The target was the large subunit of a bacterial 2-oxoglutarate carboxylase.

Target sequence: MATEVTVPMVGKIVNVLCKVGDKVAEDDQIATLEAMKMEMPIPAPTGGVIKEILVSAGQEVDADQVLAIIE

Starting nanobody, numbered sequentially: QVQLVESGGGLVQAGGSLRLSCAASGLTDGIHLTGWFRQAPGKEREFVAAIDDGGIKYYADSVKGRFTISRDNSKNTQYLQMNSLKPEDTAVYYCAAILESSRGREDGFAYWGQGTQVTVSS

Predicted complex (target, then binder):
Amino acid sequence: MATEVTVPMVGKIVNVLCKVGDKVAEDDQIATLEAMKMEMPIPAPTGGVIKEILVSAGQEVDADQVLAIIE
Amino acid sequence: QVQLVESGGGLVQAGGSLRLSCAASGLTDGIHLTGWFRQAPGKEREFVAAIDDGGIKYYADSVKGRFTISRDNSKNTQYLQMNSLKPEDTAVYYCAAILESSRGREDGFAYWGQGTQVTVSS
Repeated sequence: MATEVTVPMVGKIVNVLCKVGDKVAEDDQIATLEAMKMEMPIPAPTGGVIKEILVSAGQEVDADQVLAIIE
Repeated sequence: QVQLVESGGGLVQAGGSLRLSCAASGLTDGIHLTGWFRQAPGKEREFVAAIDDGGIKYYADSVKGRFTISRDNSKNTQYLQMNSLKPEDTAVYYCAAILESSRGREDGFAYWGQGTQVTVSS
């Protein structure tokens, strides 16, 4: 069962705090989004293992864009 | 016209609790993301907490574990429960929202309340 980690609004990825193979718990921070010159931590919506990372630091993202896949 | 109205601010001693409410009216469509920002005198505005239409909750590191955001869709109202308050939490707290029809806009949160003062004394 795969879970998508998404962003809630348009912005830019400041950093990605996990890598493929990492085990995460629900609410662990996956990335930091910059929006409106403020930083918003993006949490894991569920626990599991990071299967894919689909963004890089510095990348601009749209609302609902998938950042990572957790299995 | 869309309006956001905060309530629940006030004076409280350190270690205490307050519950802020943000009531939305005049909505033309659903709320995609709603949350709280704060600004202390002489400091830049900062993100506090938000909740999206999927129920995912977002918290600044400085408040995680102490603050809880929630919503009551039947009343178009979201709440911020603030526990274990510290003098550093003193600020004007603003609620803000992104509506479904504007979720892709680059200007971010388009709707803002007037703010409610929270003061935490030592």

All structures and binding outcomes here were predicted from modelled complexes, not measured.

## Variant 1

Replacing Y with F at position 58, R with Q at 105 and G with L at 108 made predicted binding far weaker, so the starting nanobody remained the reference. In CDR2, F58 kept tyrosine's contacts with target P8, M40, I42 and P43. In CDR3, position 105 still only grazed target V10, while L108 pressed against target M9 and V10. Leucine may have crowded a loop that needed glycine.

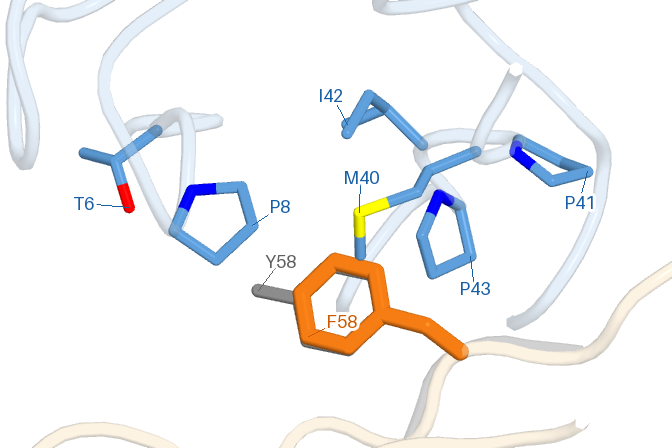
Y to F at position 58 (old side chain gray, new orange), with target P8, M40, I42 and P43 among the blue residues. The close-ups each come from a single predicted structure, whose polar contacts are dashed; a bond that most other predictions lack is treated as absent in the text.

## Variant 2

G to S at position 30 ranked higher and became the reference. Neither residue at this CDR1 position held a lasting contact with the target, so the contacts left the gain unexplained.

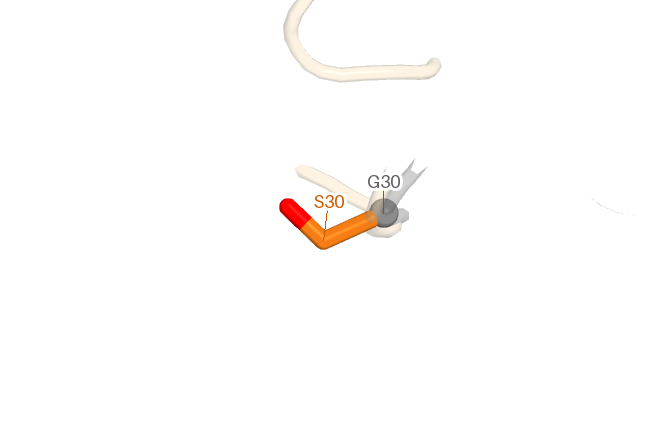
G to S at position 30, with no target residue near enough to show.

## Variant 3

The modelled interaction got weaker with I to L at position 56, Y to W at 59 and G to R at 104, and all were dropped. Positions 56 and 59 kept their contacts. R104 gained a salt bridge to target D64 and a hydrogen bond to the target's A63 backbone, but binder L33 lost target M9, possibly the greater cost.

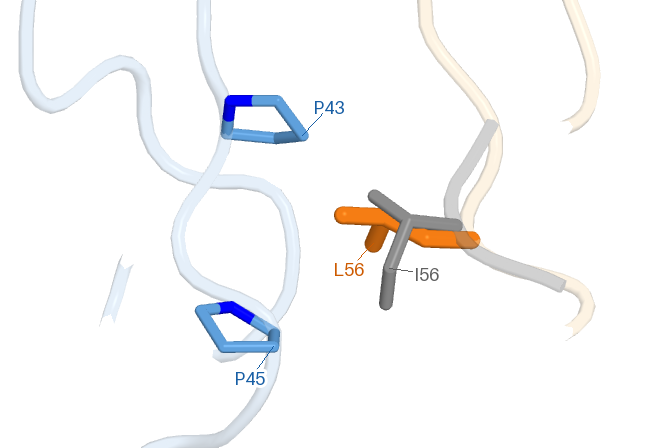
I to L at position 56, beside target P43 and P45.

## Variant 4

Together, S to E at position 102 and R to K at 103 strengthened predicted binding and were carried forward. K103 preserved arginine's salt bridge to target D64 and added packing against target A63, although binder E100 now sat near the like-charged D64. Position 102 stayed off the target. Lysine may have fitted better, but its effect was not isolated.

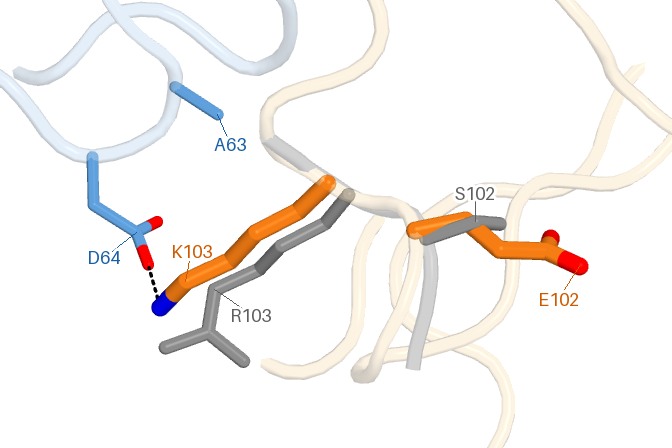
S to E at position 102 and R to K at 103, with target A63 and D64.

## Variant 5

I to T at position 56 with D to E at 107 ranked about level, and the reference stood. T56 lay against target P43 where isoleucine had met P45, and either acid at 107 only brushed target M36.

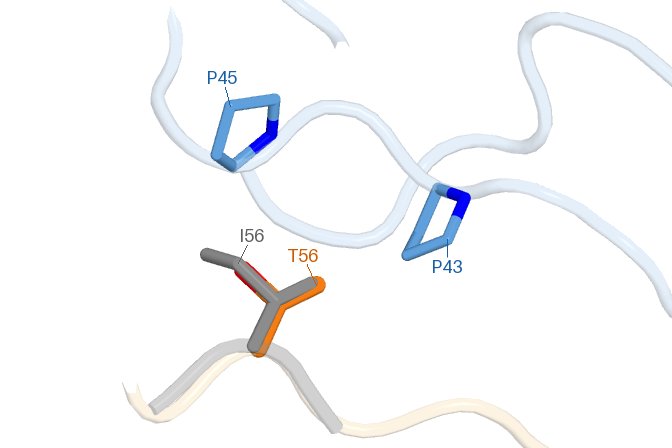
I to T at position 56, near target P43 and P45.

## Variant 6

H to Y at position 32, I to V at 98 and G to A at 108 ranked far lower and were discarded. Y32 kept the hydrogen bond to the target's P8 backbone and added contacts with target P8 and D64. However, the shorter V98 no longer reached target M9, A108 made no stable contact, and binder F37 lost target M36. Lost methionine packing plausibly outweighed the additions.

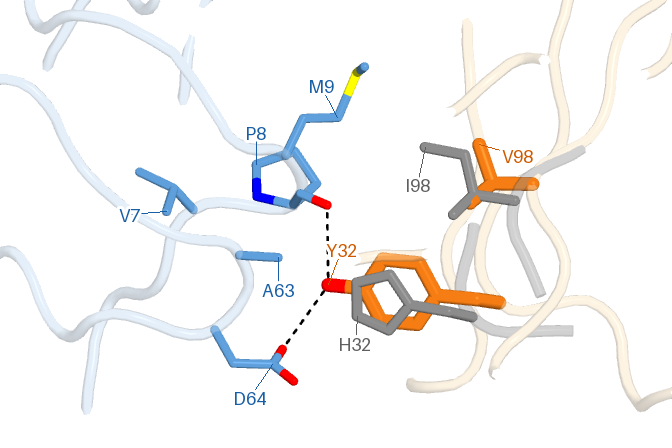
H to Y at position 32 and I to V at 98, with target P8, M9 and D64.

## Variant 7

Alone, Y to F at position 58 left predicted binding essentially unchanged and was not adopted. The ring covered the same nonpolar target residues, so the hydroxyl seemed dispensable. This pointed to position 105 or 108 as the likelier problem in variant 1.

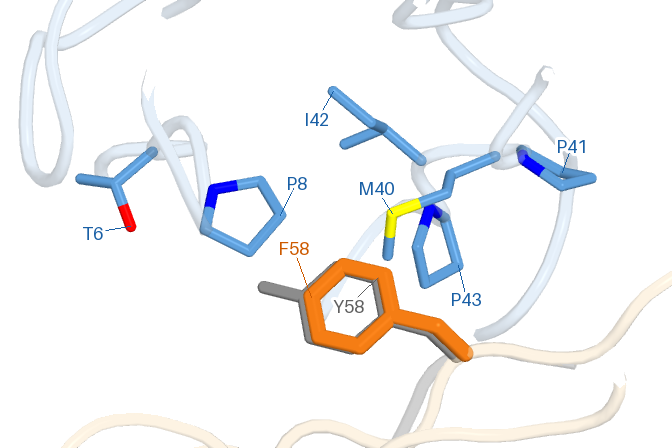
Y to F at position 58, facing target P8, M40, I42 and P43.

## Variant 8

With D to S at position 52 and F to Y at 109, the design ranked lower, and neither was kept. S52 gave up a faint contact with target P8, while Y109 still rested on target M9 and M36. A polar hydroxyl may have suited those methionines poorly, though the contacts showed no clear cause.

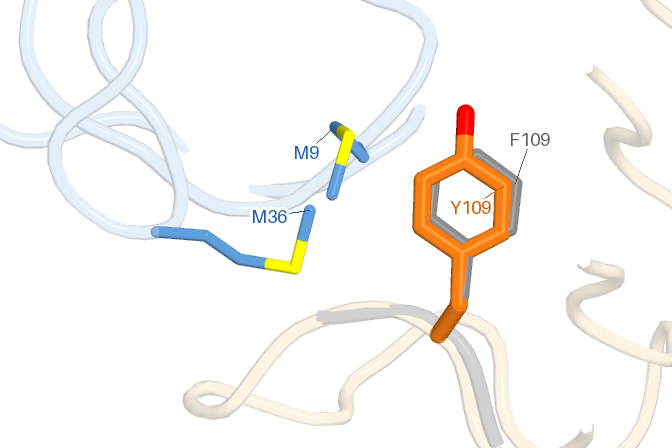
F to Y at position 109, with target M9 and M36.

## Variant 9

Y to R at position 58, Y to F at 59 and F to V at 109 made the modelled interaction far weaker, leaving the reference in place. R58 lost target M40 and I42, F59 stayed peripheral, and V109 lost target M9 and scarcely reached M36. Binder L33 also shifted off target P8 and M9. Removing the rings at 58 and 109 probably left hydrophobic surface poorly covered.

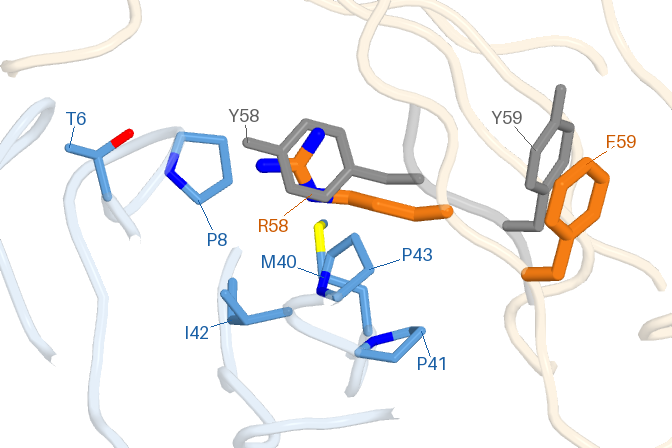
Y to R at position 58 and Y to F at 59, with target P8 and M40 through P43.

## Variant 10

K to L at position 57 made little difference to the ranking and was not retained. Both side chains merely skimmed target P43, suggesting a minor role for this position.

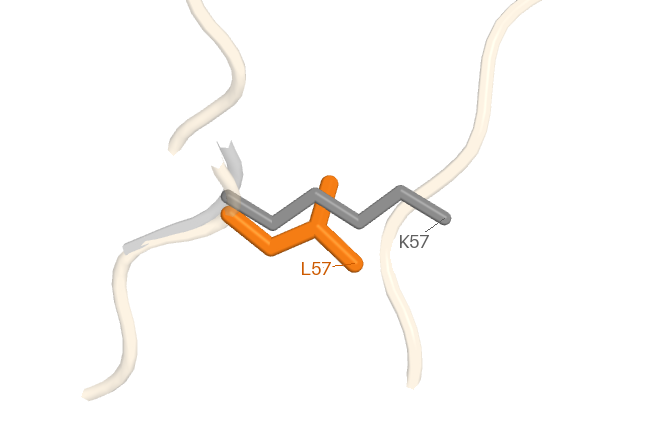
K to L at position 57, with no target residue within drawing range.

## Variant 11

After L to M at position 33, predicted binding was far weaker, so leucine stayed. Binder M33 still met target P8 but exchanged target M9 for M40. Hydrophobicity alone was apparently insufficient: branched leucine seemed better shaped to cover P8 and M9 together.

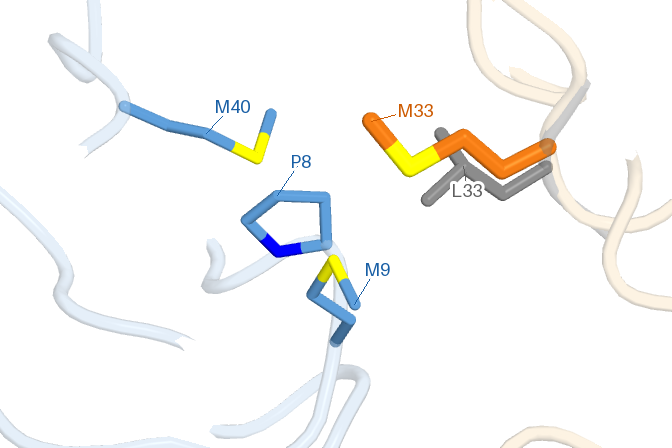
L to M at position 33, among target P8, M9 and M40.

## Variant 12

I to L at position 56, R to S at 105 and E to R at 106 strengthened the modelled interaction, giving a new reference. L56 spanned target P43 as well as P45, and binder F47 gained target P41. S105 remained marginal, and R106 leaned on target V10 as glutamate had. Broader proline packing may have helped, but no replacement could be credited alone, and L56 had also appeared in the lower-ranked variant 3.

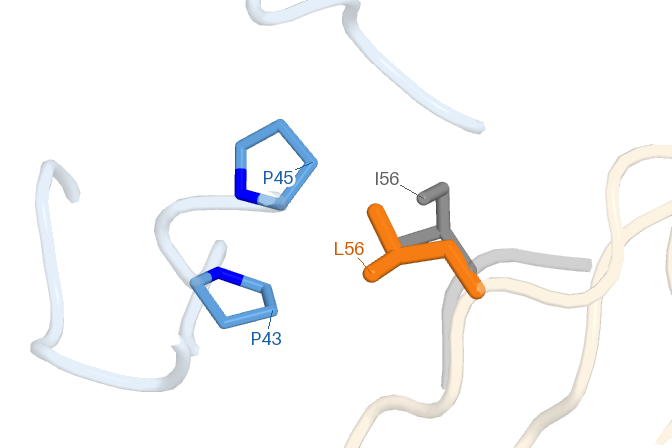
I to L at position 56, alongside target P43 and P45.

## Variant 13

Combining L to I at position 56 with K to T at 103 ranked lower, and the reference held. I56 still contacted target P43 and P45. Short, neutral T103 lost the salt bridge to target D64 and the packing on target A63, which seemed the likelier cause.

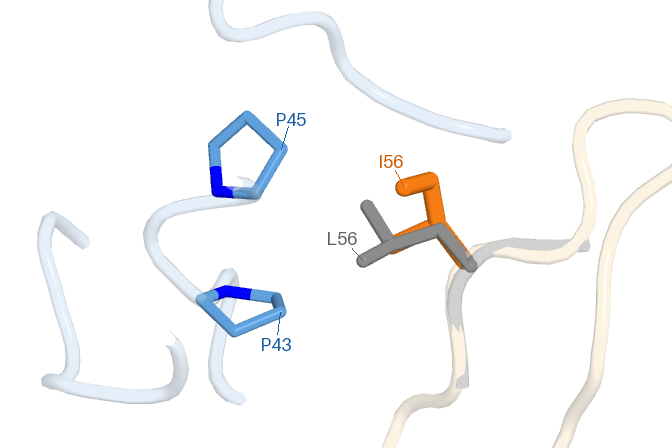
L to I at position 56, with target P43 and P45.

## Variant 14

Predicted binding became far weaker with S to K at position 105 and F to Y at 109, so both were dropped. Like serine, K105 hardly met target V10. Y109 lost target M9 and only grazed M36, while binder Y58 lost target I42. Together with variant 8, this suggested a preference for phenylalanine at 109, though tyrosine was never tested alone.

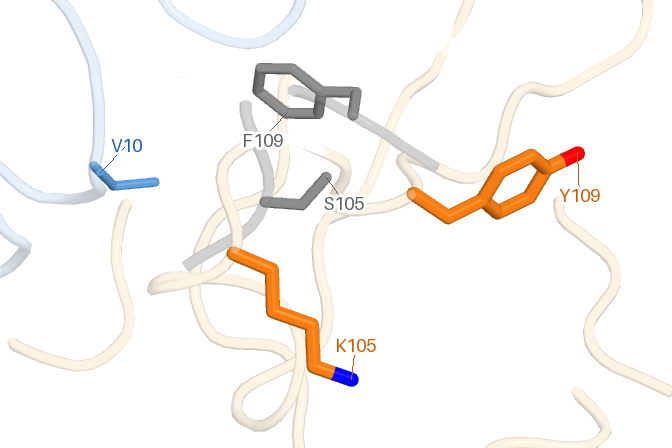
S to K at position 105 and F to Y at 109, with target V10 and the old binder overlaid on the new pose.

## Variant 15

H to R at position 32, L to I at 56 and R to E at 106 ranked far lower and were set aside. R32 traded the hydrogen bond to the target's P8 backbone for packing on P8 and a salt bridge to target D64. I56 and E106 made only glancing contacts, and binder L33 and F37 lost target M9 and M36, respectively. The added salt bridge apparently could not offset this loosening.

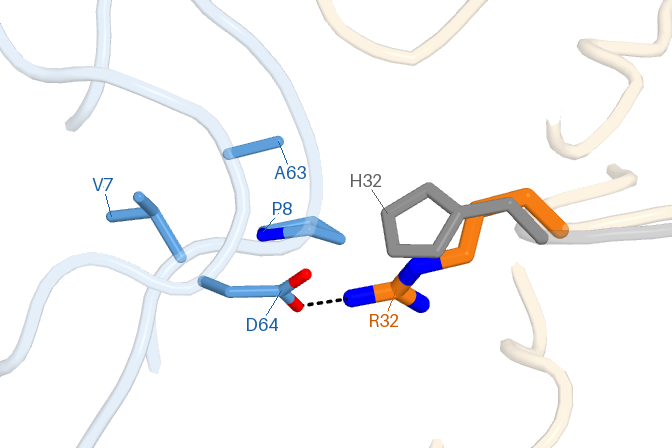
H to R at position 32, near target V7, P8, A63 and D64.

## Variant 16

H to I at position 32 weakened the modelled interaction, and histidine was retained. Isoleucine's side chain could not hydrogen-bond to the target's P8 backbone and found no lasting contact instead, which probably explained the decline.

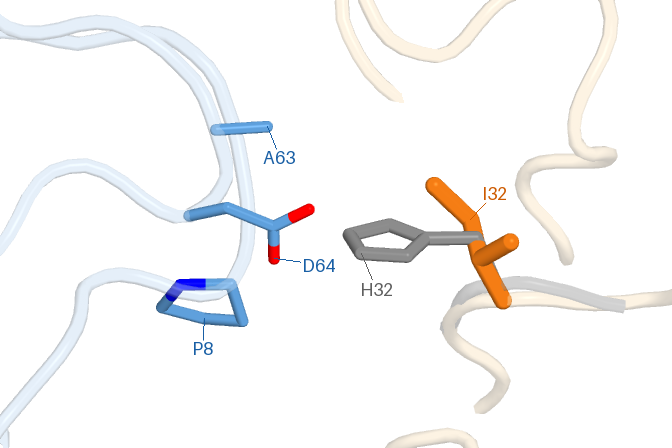
H to I at position 32, with target P8, A63 and D64.

## What the predictions favored

Variant 12 was the best design and ranked far higher than the start. It carried G to S at position 30, I to L at 56, S to E at 102, R to K at 103, R to S at 105 and E to R at 106.

Final sequence: QVQLVESGGGLVQAGGSLRLSCAASGLTDSIHLTGWFRQAPGKEREFVAAIDDGGLKYYADSVKGRFTISRDNSKNTQYLQMNSLKPEDTAVYYCAAILESEKGSRDGFAYWGQGTQVTVSS

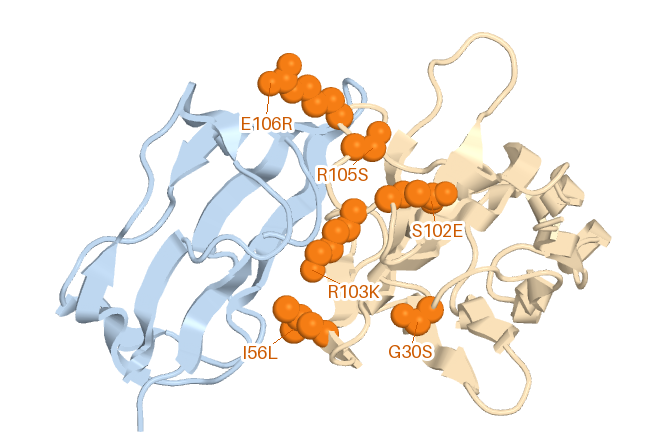
The final complex, with the target pale blue, the binder pale orange and side chains differing from the start as orange spheres.

The predictions favored close nonpolar coverage of the target's methionines and prolines. Binder L33, I98 and F109 covered target M9, and every variant that lost one of those contacts ranked lower. An aromatic ring at binder position 58, either Y or F, covered target P8, M40, I42 and P43. Framework F37, R45, F47 and W112, never varied, packed against target M36, M38, M40 and P41.

Around this core, the favored polar residues were histidine at 32, bonded to the target's P8 backbone, and a positive side chain at 103, paired with target D64. Binder positions 56 and 57 were more tolerant.

The predictions argued against methionine at 33 and isoleucine at 32. Less certainly, since they came in combinations, they disfavored smaller residues at 98 or 109, tyrosine at 109, arginine at 58 and replacing G108. New polar contacts never rescued a design that had given up packing on target M9.